# Which nanobody changes suit a KTSC domain-containing protein?

Starting nanobody: QVQLVESGGGLVQTGDSLRLSCAASGRTSSISNMGWFRQAPGKERELVAAIGGPPGLAYYADFAKGRFTISRDNAKNMLYLRMSSLKPEDTAVYYCAALRPGRAGLKPEDYAYWGQGTQVTVSS
Target, a KTSC domain-containing protein from Alphaproteobacteria: MHVDSEAIEDIDYEARRKRLLVRFTSGERYAYADVPGEVHRSFLDADSKGRFFHQHIDGRYRYERLRG

Structure prediction before any mutation:
């Protein structure tokens, strides 16, 4: 899903894996592990995607950088 | 077991620049994201800027956008705040703070580790 944010370009979620996929405006993509579906839904509903990311995701979930 | 020590504060004039530093020592594996907070007399402690894990995104309070830059040197366990175009309203004690691993947040109550603070005074 493409989002209107200064730092975050795309947010996707693999529900079976609880895997949140975030593409940043830098072009980098990251996968966050063990993210509850509730957090993903709240992320989509947030007025500021960047603020939500810092408040609820960044630092809380293990992650890996994705290629491509 | 984690110590955060701020430095670089002082008395400056309106329009000046100043760089604050924060040295982290001890069990630095016990900290993750870091940030700067400030507290002016008679006011509550407020976020200035935070910096997270990869890709290393910074978050800035509205008053700091365009004037302040947060950065981090993980190899040296240092956090920095470059402040430019300083105003009398920026006068405050500035605190370095850090989250425990597995925690997120931008509010003072989210941060587990705090420095003692460094005074910044901006005269007209």
């Amino acid at each position: 899903m493409h989002v209107d944010s200064e730092a975050i370009e795309d947010i996707d979620y693999e529900a079976r894996r609880k895997r949140l996929l975030v593409r940043f405006t830098s072009g980098e993509r990251y996968a966050y592990a063990d993210v509850p579906g509730e957090v993903h839904r709240s992320f989509l509903d947030a007025d500021s995607k960047g603020r939500f990311f810092h408040q609820h995701i960044d630092g809380r979930y293990r992650y890996e950088r994705l290629r491509g | 077991q984690v110590q955060l020590v701020e430095s670089g504060g002082g008395l400056v004039q309106t329009g000046d620049s100043l760089r604050l530093s924060c040295a982290a020592s001890g069990r630095t594996s016990s900290i993750s994201n870091m940030g700067w907070f400030r507290q002016a007399p008679g006011k509550e402690r407020e976020l200035v800027a935070a910096i997270g894990g990869p890709p290393g995104l910074a978050y800035y309070a509205d008053f700091a956008k365009g004037r302040f830059t947060i950065s981090r040197d993980n190899a040296k366990n240092m956090l920095y705040l470059r402040m430019s175009s300083l105003k009398p309203e920026d006068t405050a004690v500035y605190y370095c703070a850090a989250l425990r691993p597995g925690r997120a947040g931008l509010k003072p109550e989210d941060y587990a580790y705090w420095g003692q603070g460094t005074q910044v005074t901006v005269s007209s």

The site combines a helical stretch (R51, F53, H54, Q55, H56, I57), strand residues (F24, E28, Y30, Y32, Y63) and loop residues (A7, D58, G59, R60). It therefore offers greasy and aromatic surface, an acidic residue at D58, and exposed backbone.

In the starting nanobody, CDR2 covers much of the aromatic surface: P54 and P55 lie against target Y30, and L57 reaches F24 and F53. From CDR1, N33 hydrogen-bonds to D58. CDR3 runs along H54 to G59, largely through its backbone.

Every structure and every binding effect here was computed, not measured. Each variant is compared with the reference, meaning the best design so far. Nanobody residues are numbered sequentially along the chain.

## 1. Y59R and G105V

Y59, in CDR2, packs against target R51 and H54. G105, in CDR3, pairs backbone to backbone with target H54 and Q55. The swaps put a charged side chain at 59 and a branched, greasy one at 105.

Predicted affinity decreases sharply, and the reference stays as it was. The modelled complex is too uncertain to read new contacts. One likely problem is that R59 brings positive charge close to target R51, which is also positive.

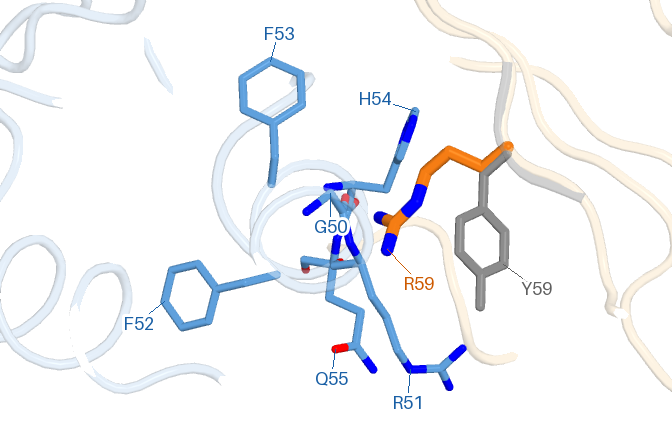
Close-up of Y59R laid onto the earlier design's pose, with the old side chain gray, the new one orange and target residues, including R51 and H54, blue. These views use one predicted model apiece and draw its polar contacts as dashes; the description keeps to bonds found in a majority of the models.

## 2. N33W and R103E

The N33 side chain hydrogen-bonds to target D58, including its backbone. R103, in CDR3, pairs with target G59 through backbone alone. Here N33 becomes a large aromatic residue, and R103 changes from positive to negative.

The pair is predicted to be strongly deleterious, so the reference is unchanged. No reliable set of new contacts emerges. E103 probably suits this spot poorly because it adds negative charge near acidic D58.

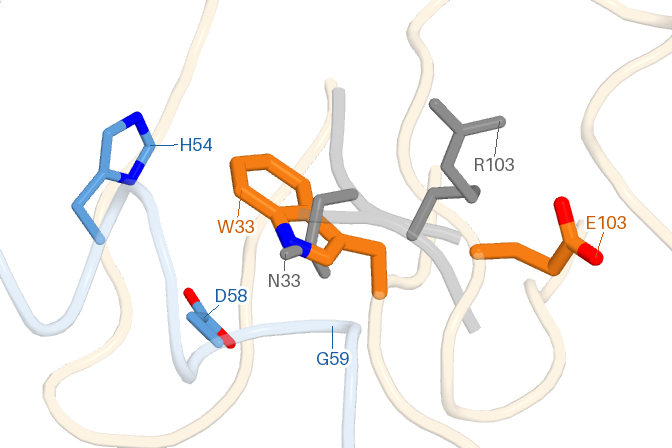
Close-up of N33W and R103E, with target H54, D58 and G59.

## 3. A104S and L106H

Both residues sit in CDR3. A104 rests on target H56, while L106 covers H54 and Q55. Each swap trades a nonpolar side chain for a more polar one.

This variant is predicted to bind far worse, and the reference holds. Its interface can't be modelled with confidence. Losing the greasy surface of L106 is a plausible cause, though the two swaps aren't separated.

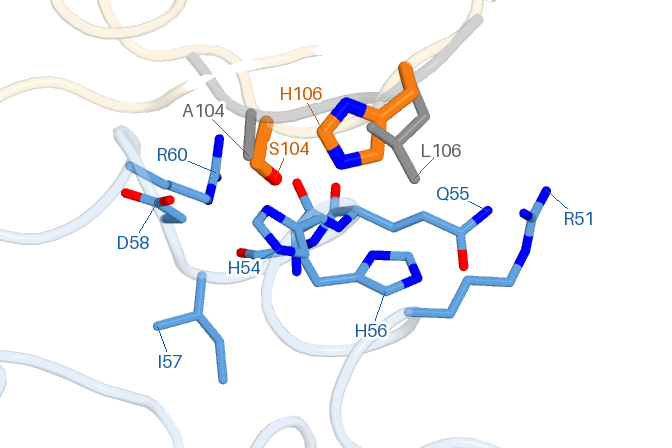
Close-up of A104S and L106H laid onto the earlier design's pose, with target residues including H54, Q55 and H56.

## 4. P54A and Y59F

Two CDR2 residues change. P54 packs on target Y30 and Y63, and Y59 on R51 and H54. The first swap trims a proline to alanine; the second removes a tyrosine's hydroxyl.

Predicted affinity increases, so this variant becomes the reference. A54 keeps both tyrosine contacts and adds a backbone hydrogen bond to Y63. F59 keeps its old partners and also reaches G50. Alanine's backbone is freer to hydrogen-bond than proline's, which may help, but the swaps were made together.

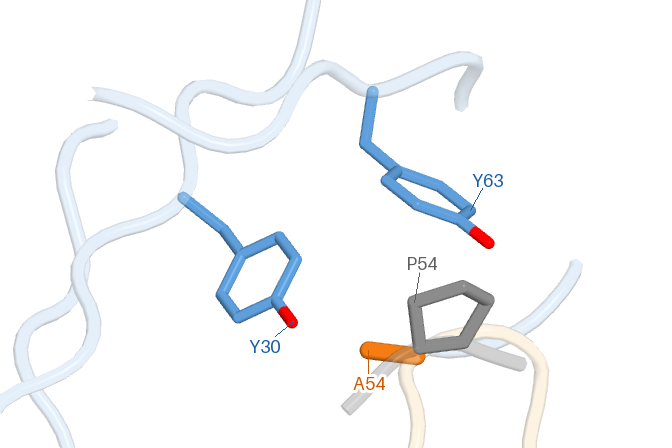
Close-up of P54A, with target Y30 and Y63.

## 5. N33K, A58P and K107G

In the current reference, the N33 side chain hydrogen-bonds to the backbone of target D58. A58 only brushes H54, and K107 makes slight contact with Q55.

The trio is predicted to be neutral, and the reference is kept. K33 forms a salt bridge with D58 and hydrogen-bonds to H54, while L57 gains a backbone hydrogen bond to H54. P58 still only grazes H54, and G107 touches nothing steadily. Against those gains, F59 loses G50, G102 loses its backbone pairing with G59, and L106 loses R51. Gains and losses may simply offset each other.

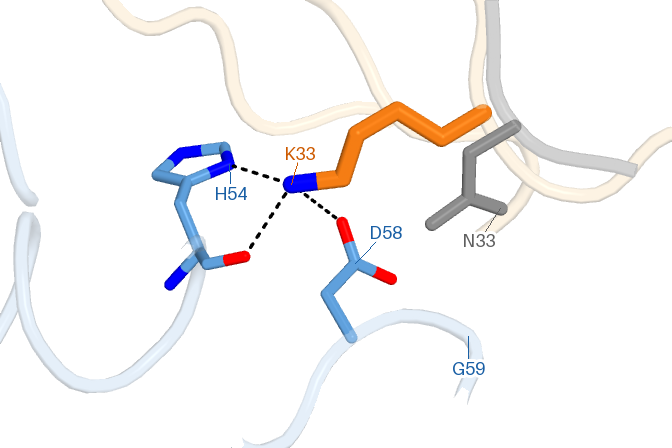
Close-up of N33K, with target H54, D58 and G59.

## 6. L57P and A58L

L57 packs against target F24 and F53, with A58 beside it making marginal contact with H54. The swaps shrink and stiffen position 57 and enlarge position 58.

The result is predicted to be severely damaging; the reference doesn't move. The new contacts can't be resolved. P57 likely offers too little greasy surface to replace leucine against the two phenylalanines.

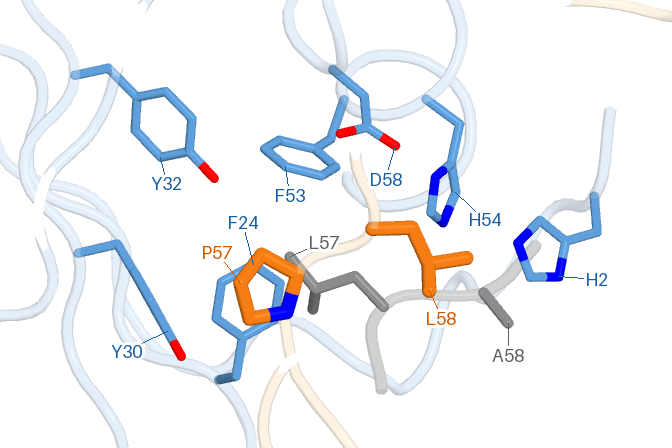
Close-up of L57P and A58L, with target residues including F24, F53 and H54.

## 7. G56P and D110E

G56, in CDR2, has no lasting target contact. D110, in CDR3, hydrogen-bonds to target Q55. Proline makes position 56 rigid, and glutamate lengthens the acid at 110.

Predicted affinity falls by a large margin, leaving the reference in place. E110 no longer holds Q55, P56 makes no steady contact, F59 loses G50, and L106 loses its backbone hydrogen bond to Q55. The longer acid may not fit where aspartate did, but the swaps can't be told apart.

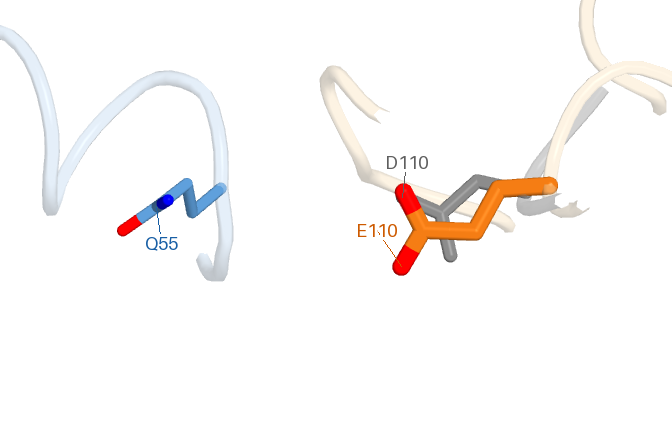
Close-up of D110E, with target Q55.

## 8. F59Y and K107R

F59 packs on target G50, R51 and H54; K107 barely meets Q55. One swap restores the starting tyrosine, and the other exchanges one positive side chain for another.

The variant is predicted to bind much worse, so the reference remains. Y59 hydrogen-bonds to R51 and still packs on R51 and H54, and P55 gains F53. However, R107 has no steady contact, L106 loses R51 and its backbone bond to Q55, and D110 loses Q55. These losses fit the direction of the result, but don't clearly explain its size.

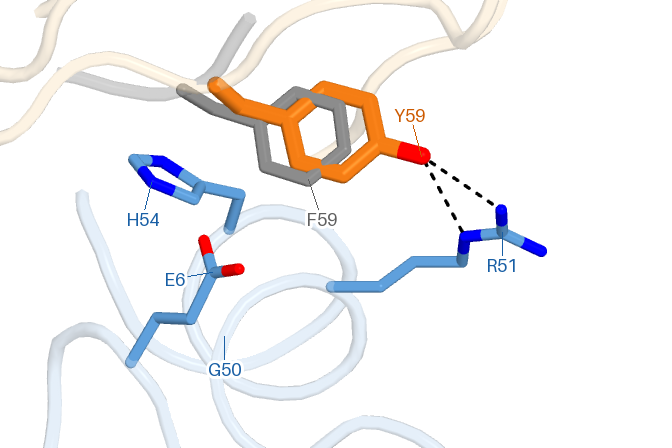
Close-up of F59Y, with target residues including G50, R51 and H54.

## 9. G56Q, A58P and R103Q

G56 lacks a steady target contact, A58 grazes H54, and R103 pairs with G59 through backbone. The swaps add a polar side chain at 56, proline at 58, and a neutral residue at 103.

Predicted affinity decreases, though less drastically than in the previous variant, and the reference stands. Q103 keeps the G59 pairing, while Q56 and P58 add no new direct contact. L57 gains a backbone hydrogen bond to H54, but F59 loses G50 and L106 loses both R51 and its backbone bond to Q55. The weaker CDR3 contacts may outweigh that gain.

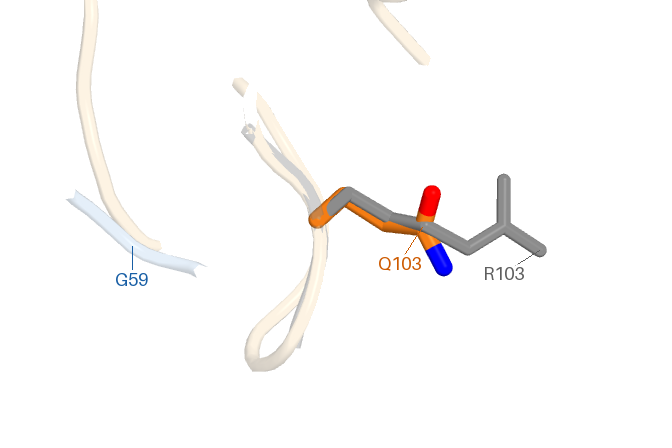
Close-up of R103Q, with target G59.

## 10. G102D and L106H

G102 pairs backbone to backbone with target G59. L106 packs on R51, H54 and Q55 and makes a backbone hydrogen bond to Q55. The swaps introduce an acid at 102 and a polar ring at 106.

This pair is predicted to be highly damaging, and the reference is retained. No dependable contacts can be assigned. D102 probably places negative charge unfavorably close to D58.

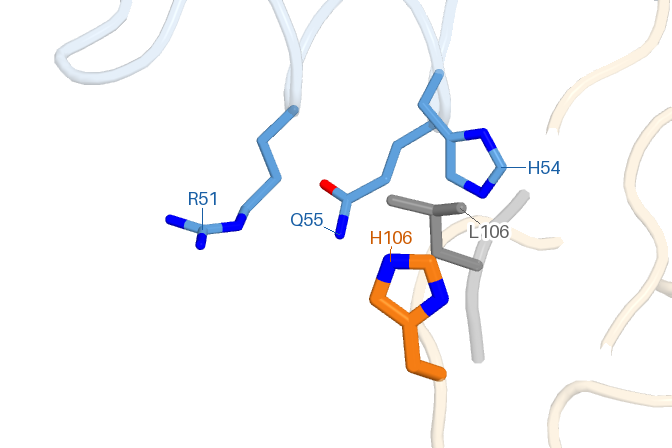
Close-up of L106H, with target R51, H54 and Q55.

## 11. G52S and L57F

G52 lightly touches target D58, and L57 packs on F24 and F53. Serine adds a small polar side chain, while phenylalanine replaces one greasy residue with a larger one.

The swaps are predicted to be strongly deleterious; the reference is still the one from variant 4. The modelled interface is uncertain. F57 is nonpolar, so greasiness alone may not be enough here, and its bulk could be the difficulty.

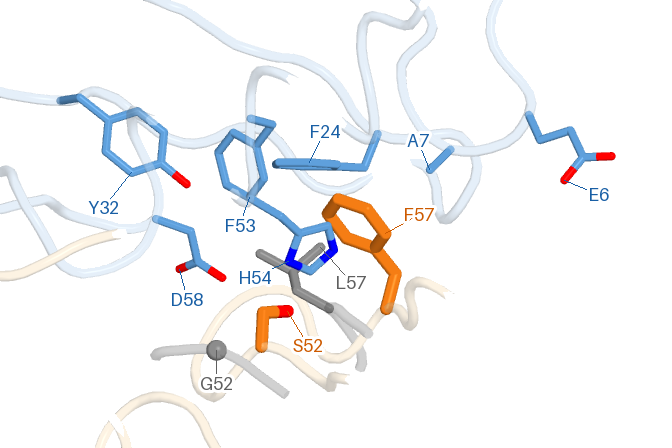
Close-up of L57F and G52S, with target residues including F24, F53 and D58.

## 12. N33K, G56Q and R103Q

N33 hydrogen-bonds to the D58 backbone, G56 makes no steady contact, and R103 pairs with G59 through backbone. All three swaps have appeared before, but not as this set.

The combination is predicted to be beneficial and becomes the new reference. K33 forms a salt bridge with D58 and hydrogen-bonds to H54. Q103 now pairs with the R60 backbone, P55 reaches F53, and A104 adds I57. Q56 remains without a steady contact. F59 loses G50, and the backbone pairings of G102 with G59 and G105 with Q55 disappear. Opposite charges at K33 and D58 offer a likely reason, but the benefit belongs to the set.

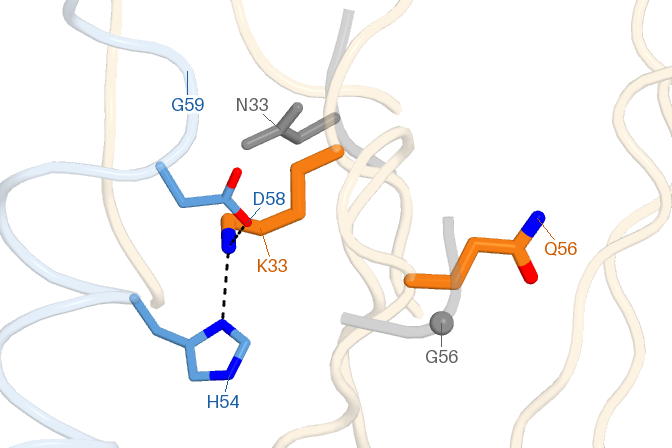
Close-up of N33K and G56Q, with target H54, D58 and G59.

## 13. K33N, L99K and A104I

K33 holds D58 and H54, L99 skims D58 and G59, and A104 packs on H56 and I57. This variant restores asparagine at 33, adds a lysine at 99, and enlarges 104.

Predicted affinity drops steeply, so the reference is unchanged. The new contacts remain unresolved. Losing the positive charge that K33 places beside D58 may contribute, though any of the three swaps could matter.

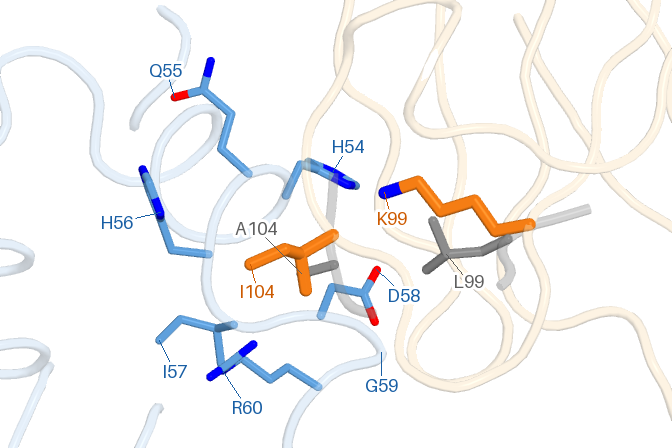
Close-up of A104I and L99K, with target residues including H56, I57 and D58.

## 14. S32G, A54T and L106R

S32 touches G59 only lightly. A54 packs on Y30 and Y63, and L106 on H54 and Q55. The swaps remove a small side chain, add a polar branched one, and replace leucine with a charged residue.

The trio is predicted to bind far worse, and the reference persists. Its pose is too unsure to interpret. R106 likely sacrifices the nonpolar packing that leucine supplies.

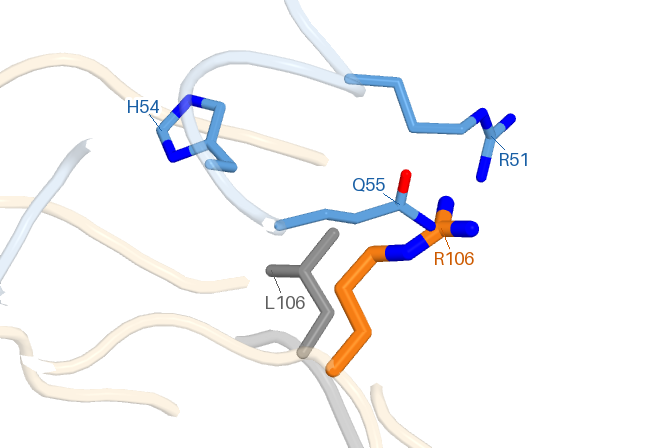
Close-up of L106R laid onto the earlier design's pose, with target R51, H54 and Q55.

## 15. P55F and F59Q

P55 packs on target F24, Y30 and F53, and F59 on R51 and H54. One swap puts a bulky aromatic in place of proline; the other replaces an aromatic with a polar chain.

Together they are predicted to be severely deleterious, and the reference stays put. No trustworthy contacts are available. Q59 probably can't replace the broad nonpolar face of phenylalanine.

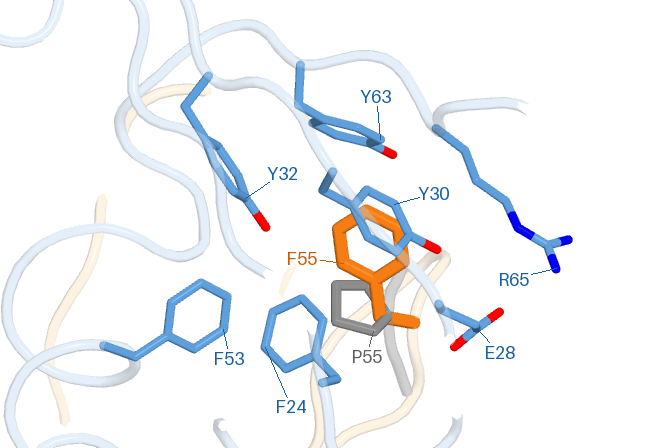
Close-up of P55F laid onto the earlier design's pose, with target residues including F24, Y30 and F53.

## 16. G53K and A58P

Neither CDR2 residue does much directly: G53 has no steady target contact, and A58 just brushes H54. The swaps add a long positive side chain and a rigid proline.

The pair is predicted to be advantageous, and this variant becomes the reference. K53 still makes no steady contact, and P58 still only brushes H54. Nearby, L57 gains a backbone hydrogen bond to H54, and the K33 side chain adds one to the H54 backbone, while P55 loses F53. The L57 bond also accompanied P58 in variants 5 and 9, so proline's rigidity may favor it.

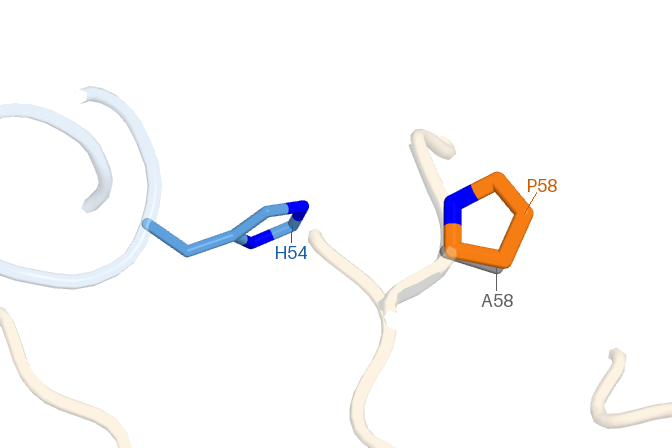
Close-up of A58P, with target H54.

## 17. A54Y and Q103H

A54 packs on target Y30 and Y63, while Q103 lightly touches D58, G59 and R60. The swaps place a large aromatic at 54 and a ring at 103.

The change is predicted to be tolerated, with affinity about the same, and the reference is kept. Y54 retains both tyrosines and adds R65; H103 pairs with the R60 backbone. The extra contacts bring no clear predicted gain, and the model doesn't show why.

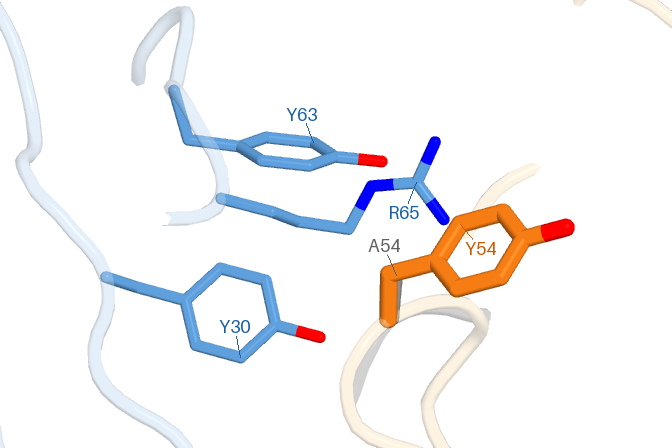
Close-up of A54Y, with target Y30, Y63 and R65.

## The overall best

The best design is variant 16, which carries N33K, G53K, P54A, G56Q, A58P, Y59F and R103Q. It is predicted to bind far better than the starting nanobody, with a confident modelled interface.

Final nanobody: QVQLVESGGGLVQTGDSLRLSCAASGRTSSISKMGWFRQAPGKERELVAAIGKAPQLPFYADFAKGRFTISRDNAKNMLYLRMSSLKPEDTAVYYCAALRPGQAGLKPEDYAYWGQGTQVTVSS

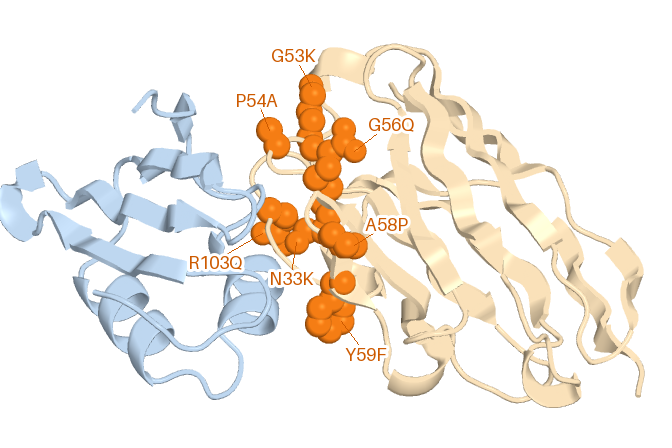
The whole final complex, with the target pale blue, the nanobody pale orange and the side chains that differ from the start shown as orange spheres.

## What this target wants from a binder

The predictions favor a positive side chain at position 33, where lysine can meet target D58 and H54. Context matters: N33K is neutral in one set and part of a gain in another. Acids at 102 and 103 appear only in strongly damaging pairs, so negative charge near D58 is best avoided.

In CDR2, the favored pattern is compact and nonpolar: A54 and P55 by the target's aromatic strands, L57 against F24 and F53, and F59 over R51 and H54. Position 54 tolerates tyrosine in the one set that tried it. At 57, both proline and phenylalanine come with large losses, which suggests that leucine's size and shape matter. At 59, arginine, glutamine and a return to tyrosine all appear in poor variants.

In CDR3, keep L106 greasy: histidine (twice) and arginine all accompany large losses. A104 seems to need a small nonpolar residue, since serine and isoleucine both fare badly in their sets. Glycine is the safer choice at 102 and 105, beside the target's backbone.

Positions with little direct contact still count. Q56, P58 and K53 all sit in the best design, yet Q56 and P58 also appear in a weaker one. Most swaps were tested together, so these are preferences to test singly, not settled rules.